The binder covers a mostly helical face of a DUF357 domain-containing protein, where aromatic side chains lie among glycines and a few polar groups. Glycine has no side chain, so it leaves room for a partner to settle close against a helix.

Target sequence: MNETDRIKKDVALFEDSIAELETLSLDGNEEKVVDNAKRYYEDTKYYLKKGDFFTAFGCINYAHGLVDGLKSTSNIIQTIKMDKR

Starting nanobody (VHH): QVQLVETGGGLVQPGGSLRLSCTASGFTPDNYWMNWVRQAPGKGLEWLSGILSINGGKYYADSVKGRFTISRDNAKNTLYLQMNSLQPDDTAVYFCARLDFLSPGNQRIYWGQGTQVTVSS

Predicted structure:
């Protein structure tokens, strides 16, 4: 398995994670965090295309870290916002 | 200016152990990707392990998983790589590298000068 395949896997996982978040009502600060994470995801694709695997790997994992941190801090809000139908 | 200084390299017999240190100075944002990378004679760079500041996650290349352990001491601003079960193929210059997350599109990589590790009988 080469470095490109490892990074592409992390990119796909990030896309799944973002799709999950887009089903939620996010406040302005949370939306800024998501926007920042998406920009590092785009940076990942840029550096991958240039063959800079080190920077690309850092960027995609940082994007994951932002999203994971957001999900952790908004669990209670998430529960309230997902009222039973 | 960020400076990274690696120490702890040297000559070791097959099966031996070494602990590398990387001391960072002159800096900070707290958002960074700290890594060990090596370059064997006549080969390209090989990423080995990293710690991501935002979640404290530790990551390893398959080639070193189970043998190498990354850790850090935040009070000393020092990154460590404990290397066990060393073999001749681990012979390389080992570099510390720090990627700072300033803002999207503005990533900076800082490299140390490297430390030589030689595994030979």
């Amino acid at each position: 398995m080469n470095e490109t395949d490892r990074i592409k896997k992390d990119v796909a996982l990030f896309e799944d994670s973002i799709a999950e978040l887009e089903t939620l009502s996010l406040d302005g600060n949370e939306e800024k965090v998501v926007d920042n994470a998406k920009r590092y995801y785009e940076d990942t694709k840029y550096y991958l295309k240039k063959g800079d695997f080190f920077t690309a790997f850092g960027c995609i994992n940082y994007a994951h870290g932002l999203v994971d941190g957001l999900k952790s801090t908004s669990n209670i809000i998430q529960t309230i916002k997902m009222d039973k139908r | 200016q960020v400076q990274l200084v690696e120490t702890g390299g040297g000559l070791v017999q097959p099966g031996g152990s070494l602990r590398l240190s990387c001391t960072a100075s002159g800096f900070t944002p707290d958002n960074y990707w700290m890594n060990w990378v090596r370059q064997a004679p006549g080969k390209g760079l090989e990423w080995l392990s990293g710690i991501l500041s935002i979640n404290g996650g530790k990551y390893y290349a398959d080639s070193v998983k189970g043998r190498f352990t990354i850790s850090r001491d935040n009070a000393k601003n020092t990154l460590y790589l404990q290397m066990n079960s060393l073999q001749p193929d681990d012979t390389a210059v080992y570099f510390c590298a720090r990627l700072d997350f300033l803002s999207p599109g503005n990533q900076r990589i800082y490299w140390g000068q490297g430390t030589q590790v030689t595994v030979s009988s």

Residues are numbered sequentially along each chain, not by an antibody scheme. All structures and outcomes are computed rather than measured, with each effect judged by comparing predicted interfaces.

At the start, the nanobody's CDR1 and CDR2 loops reach target Y62, while CDR3 spreads across target Y40, D43, G58 and C59. Framework and loop residues gather around target F54. Each trial alters the best design so far, called the reference, and is compared with it.

Q: Trial 1 pairs W33->F in CDR1 with Q107->R in CDR3. What happens?

A: The pair is expected to hurt. In the reference, W33 rests on target F54, F57 and G58, while Q107 hydrogen bonds to target D43 and Y47 and touches C59. Arginine could in principle pair with the aspartate, but the variant cannot be placed reliably, and neither substitution can be singled out.

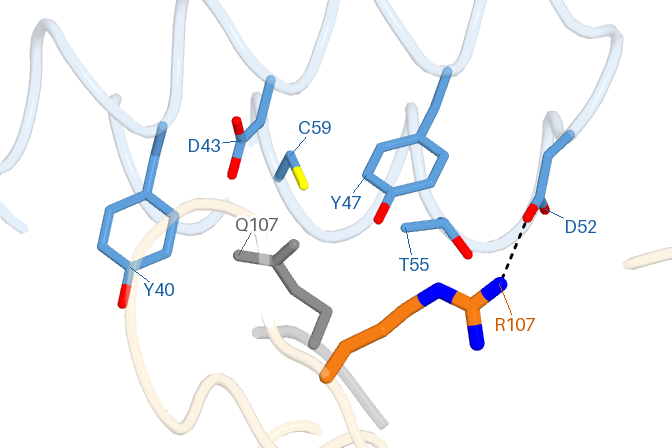
Q107->R near target D43, Y47 and C59, with the old side chain gray, the new one orange and target residues blue. Throughout, dashed lines are the polar contacts of just the one model drawn; the text counts only contacts that most of the models share.

Q: How do the CDR3 substitutions L102->Y and Q107->N fare in trial 2?

A: They are expected to hurt. L102 only grazes target Y40. Asparagine keeps the amide of Q107 on a shorter stem, which might not reach target D43 and Y47, though the modelled complex is too uncertain to tell.

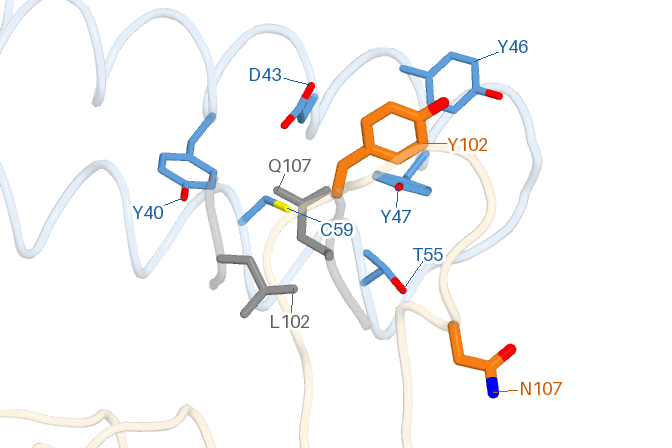
Q107->N and L102->Y overlaid on the reference pose, near target Y40, D43 and Y47.

Q: What about trial 3, with L52->R in CDR2 and S103->V in CDR3?

A: This combination is predicted to hurt. L52 lies against target N61 and Y62, whereas S103 has only a glancing contact with target Y40. A long, charged side chain may suit the leucine's site poorly, but no dependable arrangement emerges to check that.

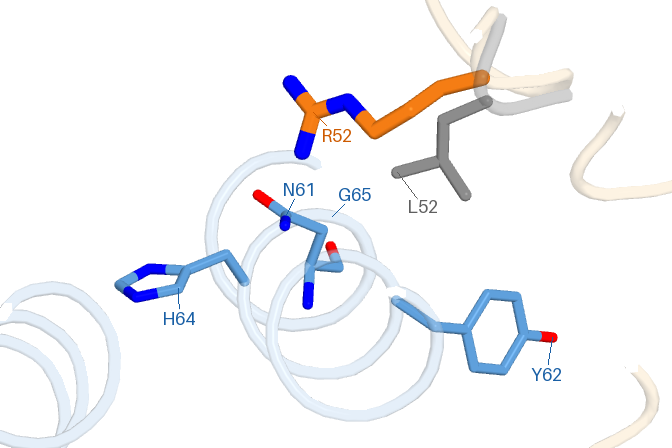
L52->R overlaid on the reference pose, beside target N61, Y62, H64 and G65.

Q: Trial 4 makes F101->Y and L102->I in CDR3. What is the effect?

A: The substitutions are expected to hurt. F101 nestles among target Y40, G58, C59 and Y62, with L102 at the margin. Tyrosine adds a hydroxyl that may be hard to accommodate there, although the variant's own contacts are unresolved.

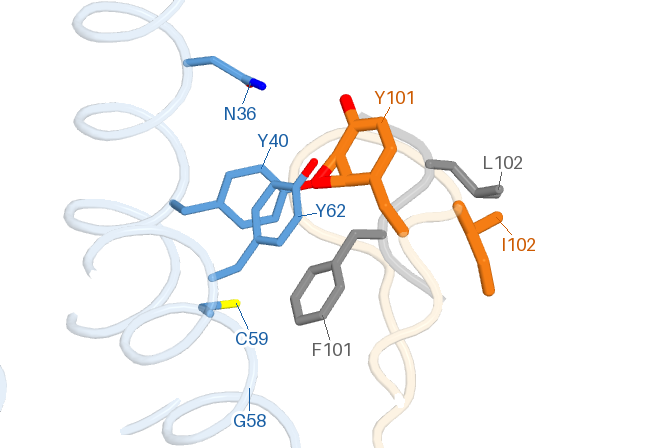
F101->Y and L102->I with target Y40, G58, C59 and Y62.

Q: What comes of L99->M and Q107->I, both in CDR3, in trial 5?

A: They are expected to help a great deal, and both enter the reference. M99 keeps the leucine's contacts with target T55 and G58 and adds F54. I107 gives up the hydrogen bonds to target D43 and Y47 but stays against C59. Binder W33 trades target F54 for N61, and framework W111 now meets target F54.

Hydrogen bonds must repay the cost of stripping water from polar groups, so nonpolar packing may be the better bargain here. The credit belongs to the pair.

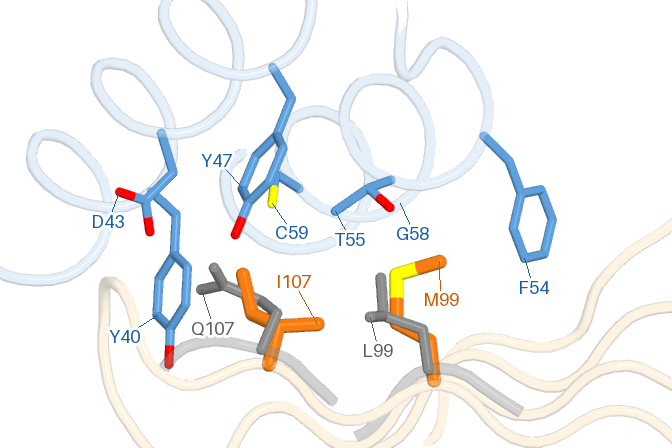
Q107->I and L99->M among target D43, Y47, F54, T55, G58 and C59.

Q: Trial 6 changes one CDR1 residue, N31->E. How does it compare?

A: It is expected to hurt badly. N31 both hydrogen bonds to target Y62 and leans on it, while the longer, charged glutamate finds no lasting partner. Binder L52 also loses target Y62, and binder I54 loses target L66. Although framework W47 gains contact with target F54, the region around the tyrosine seems to loosen.

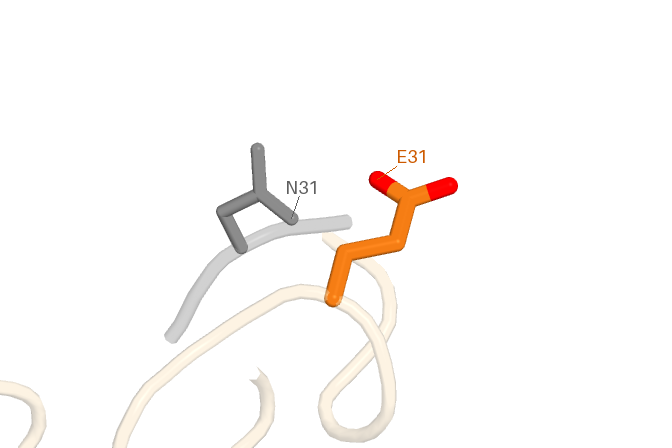
N31->E, with the old binder overlaid on the new pose and no target residue close enough to draw.

Q: In trial 7, I54->L in CDR2 accompanies F101->Y in CDR3. What follows?

A: Together they are predicted to hurt considerably, leaving no trustworthy placement. Binder I54 normally touches target Y62, G65 and L66, and leucine branches differently. F101->Y has now appeared in two losing pairs, which casts suspicion on its hydroxyl without isolating it.

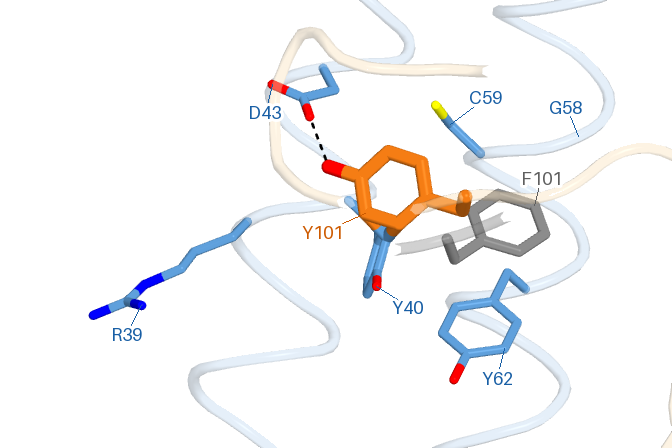
F101->Y near target Y40, D43, G58, C59 and Y62.

Q: What does W33->F in CDR1 do alone, in trial 8?

A: It is expected to help, and F33 is carried forward. The smaller ring keeps target F57 and G58 and lets go of N61. It may fit more comfortably over the glycine, but the contacts alone do not explain the gain. Trial 1 included this substitution with a partner and on an earlier reference, so a losing pair need not condemn both members.

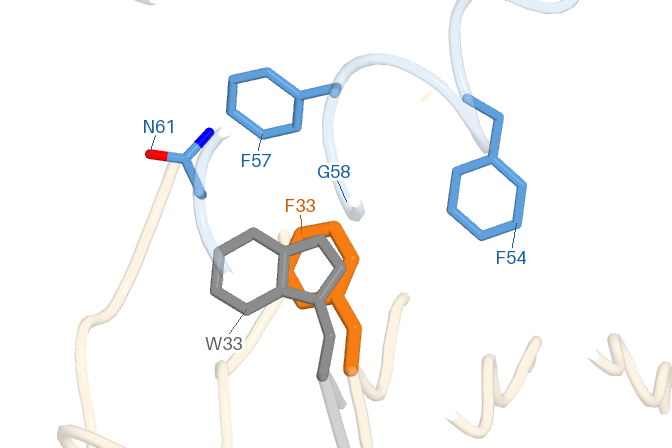
W33->F beside target F54, F57, G58 and N61.

Q: Trial 9 combines D30->S and N31->E in CDR1. Where does that lead?

A: The pair is expected to hurt severely. Position 30 has no stable contact before or after, and E31 loses the hydrogen bond and packing with target Y62. Framework W47 also leaves target R6. New contacts, including a salt bridge from binder D62 to target R6, apparently cannot compensate, and neither can removing the neighbouring negative charge.

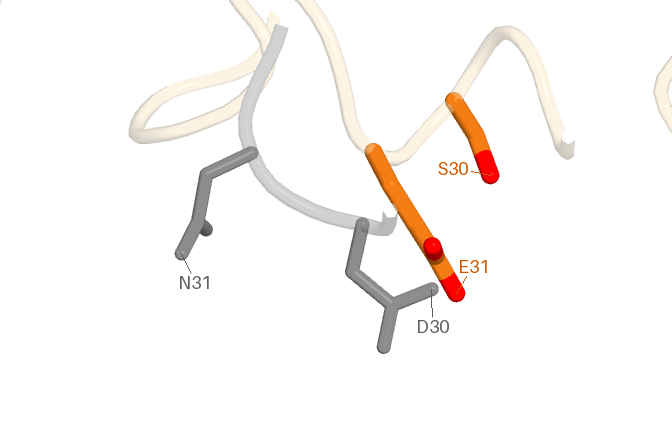
N31->E and D30->S, with the old binder overlaid on the new pose and no target residue within drawing range.

Q: Trial 10 applies N31->E alone to the reference carrying F33. What is the result?

A: It is again expected to hurt greatly, this time without a credible pose. The recurring loss suggests that the short, neutral amide suits target Y62 much better than glutamate does.

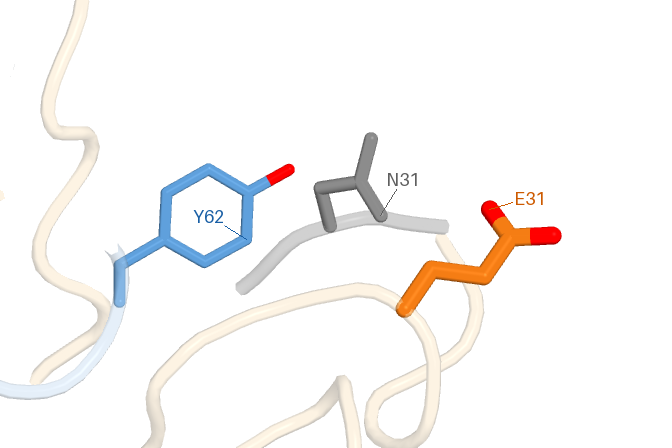
N31->E overlaid on the reference pose, next to target Y62.

Q: How does trial 11 turn out, with M99->V and F101->L in CDR3?

A: These are predicted to hurt a lot. M99 spans target F54, T55 and G58, and F101 reaches both target Y40 and Y62. The replacements are hydrophobic but smaller and may leave gaps, though the prediction is too unsure to show their contacts.

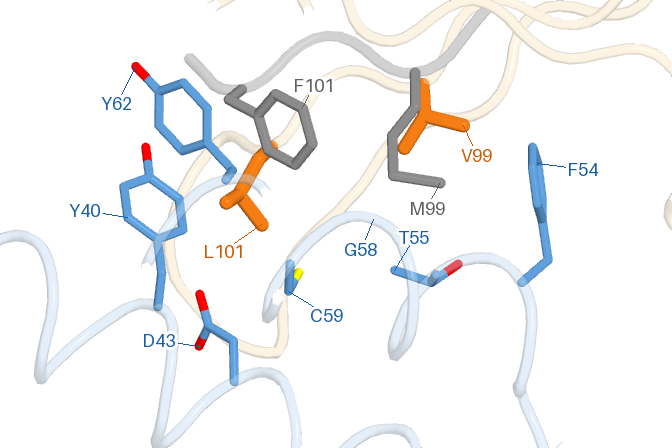
F101->L and M99->V overlaid on the reference pose, with target Y40, F54, T55, G58 and Y62.

Q: Trial 12 introduces L52->V in CDR2 and F101->V in CDR3. What do the valines do?

A: They are expected to hurt substantially, and the binder shifts. V52 touches target Y62 and G65 instead of N61 and Y62. V101 retains only target Y40, adding a backbone hydrogen bond to it. Binder N31 loses target Y62, and binder F33 moves from target F57 to Y62. The larger side chains probably help hold the original alignment.

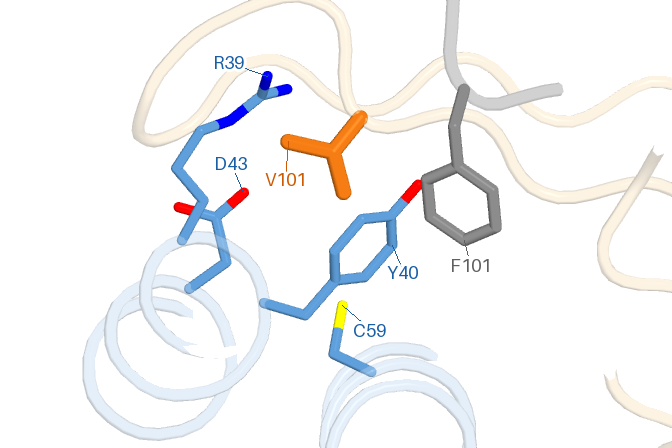
F101->V near target R39, Y40, D43 and C59, with the old binder overlaid on the new pose.

Q: What is the effect of N35->I in CDR1, in trial 13?

A: It is expected to hurt sharply. N35 sits against target F54, so a hydrophobic replacement might seem natural, yet the variant has no convincing docked position. Isoleucine's branching may crowd the site, or the amide may support the nanobody's own structure.

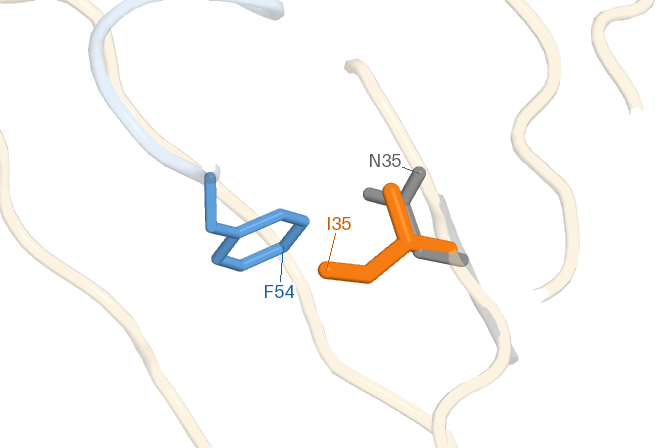
N35->I overlaid on the reference pose, beside target F54.

Q: Trial 14 brings together Y59->G in CDR2 and I107->L in CDR3. How does it go?

A: The pair is predicted to hurt heavily. In the reference, Y59 covers target F57 and N61, and I107 contacts target Y40, T55 and C59. Glycine removes a whole ring and leucine reshapes the packing. With the new placement uncertain, either could be responsible.

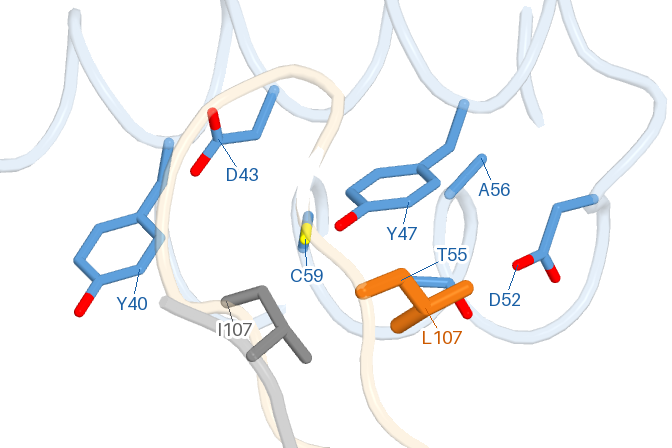
I107->L overlaid on the reference pose, near target Y40, T55 and C59.

Q: What happens with L102->P in CDR3, in trial 15?

A: Proline is expected to hurt. Like leucine, it merely brushes target Y40, but binder N31 loses target Y62 and binder W47 loses target R6. Binder V37 gains target F54, and binder F101 gains a backbone hydrogen bond to target Y40. Proline restricts the backbone, which may explain effects so far away.

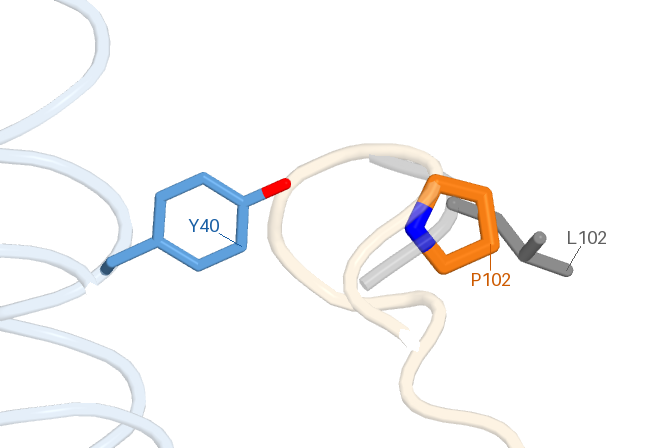
L102->P beside target Y40.

Q: Trial 16 pairs Y32->S in CDR1 with L52->M in CDR2. How do they fare?

A: They are expected to help, and both join the reference. Neither residue at position 32 holds a steady target contact, and M52 meets target N61 and Y62 just as leucine did. Flexible methionine may settle better there, but the contacts reveal neither the cause nor which substitution matters.

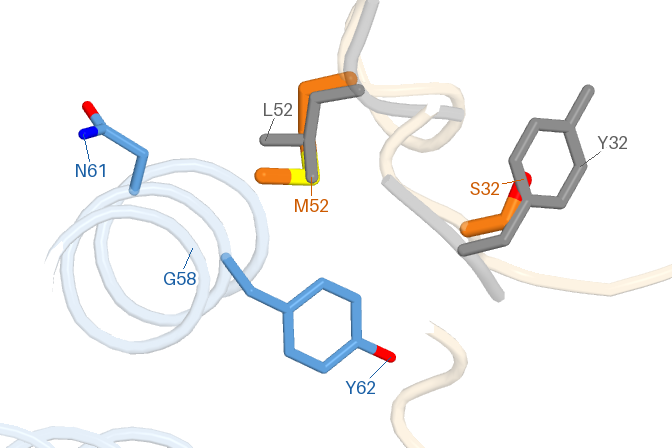
L52->M and Y32->S with target G58, N61 and Y62.

The best design overall carries Y32->S, W33->F, L52->M, L99->M and Q107->I. Its interface is confidently modelled and predicted to be far better than the starting one.

Final sequence: QVQLVETGGGLVQPGGSLRLSCTASGFTPDNSFMNWVRQAPGKGLEWLSGIMSINGGKYYADSVKGRFTISRDNAKNTLYLQMNSLQPDDTAVYFCARMDFLSPGNIRIYWGQGTQVTVSS

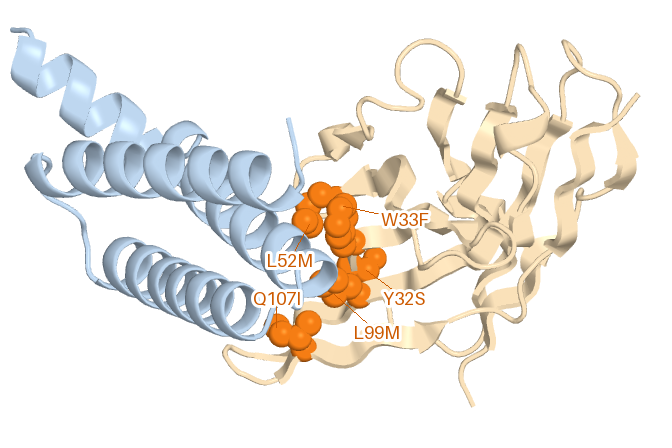
The final complex, with the target pale blue, the binder pale orange and side chains that differ from the start as orange spheres.

For this target, the predictions favor closely fitted nonpolar side chains: binder F33 over target F57 and G58, binder M99 across target F54, T55 and G58, and binder F101 between target Y40 and Y62. They also favor binder I107 against target C59 and binder M52 against target N61 and Y62, although positions 52, 99, 101 and 107 were only ever changed in pairs. Two small amides appear worth keeping, binder N31 for its hydrogen bond to target Y62 and binder N35 beside target F54.

On the binder, the clearest things to avoid are glutamate at 31, isoleucine at 35 and proline at 102. Paired trials also argue against shrinking F101 or giving it a hydroxyl, removing the Y59 ring, and placing arginine at 52 or 107.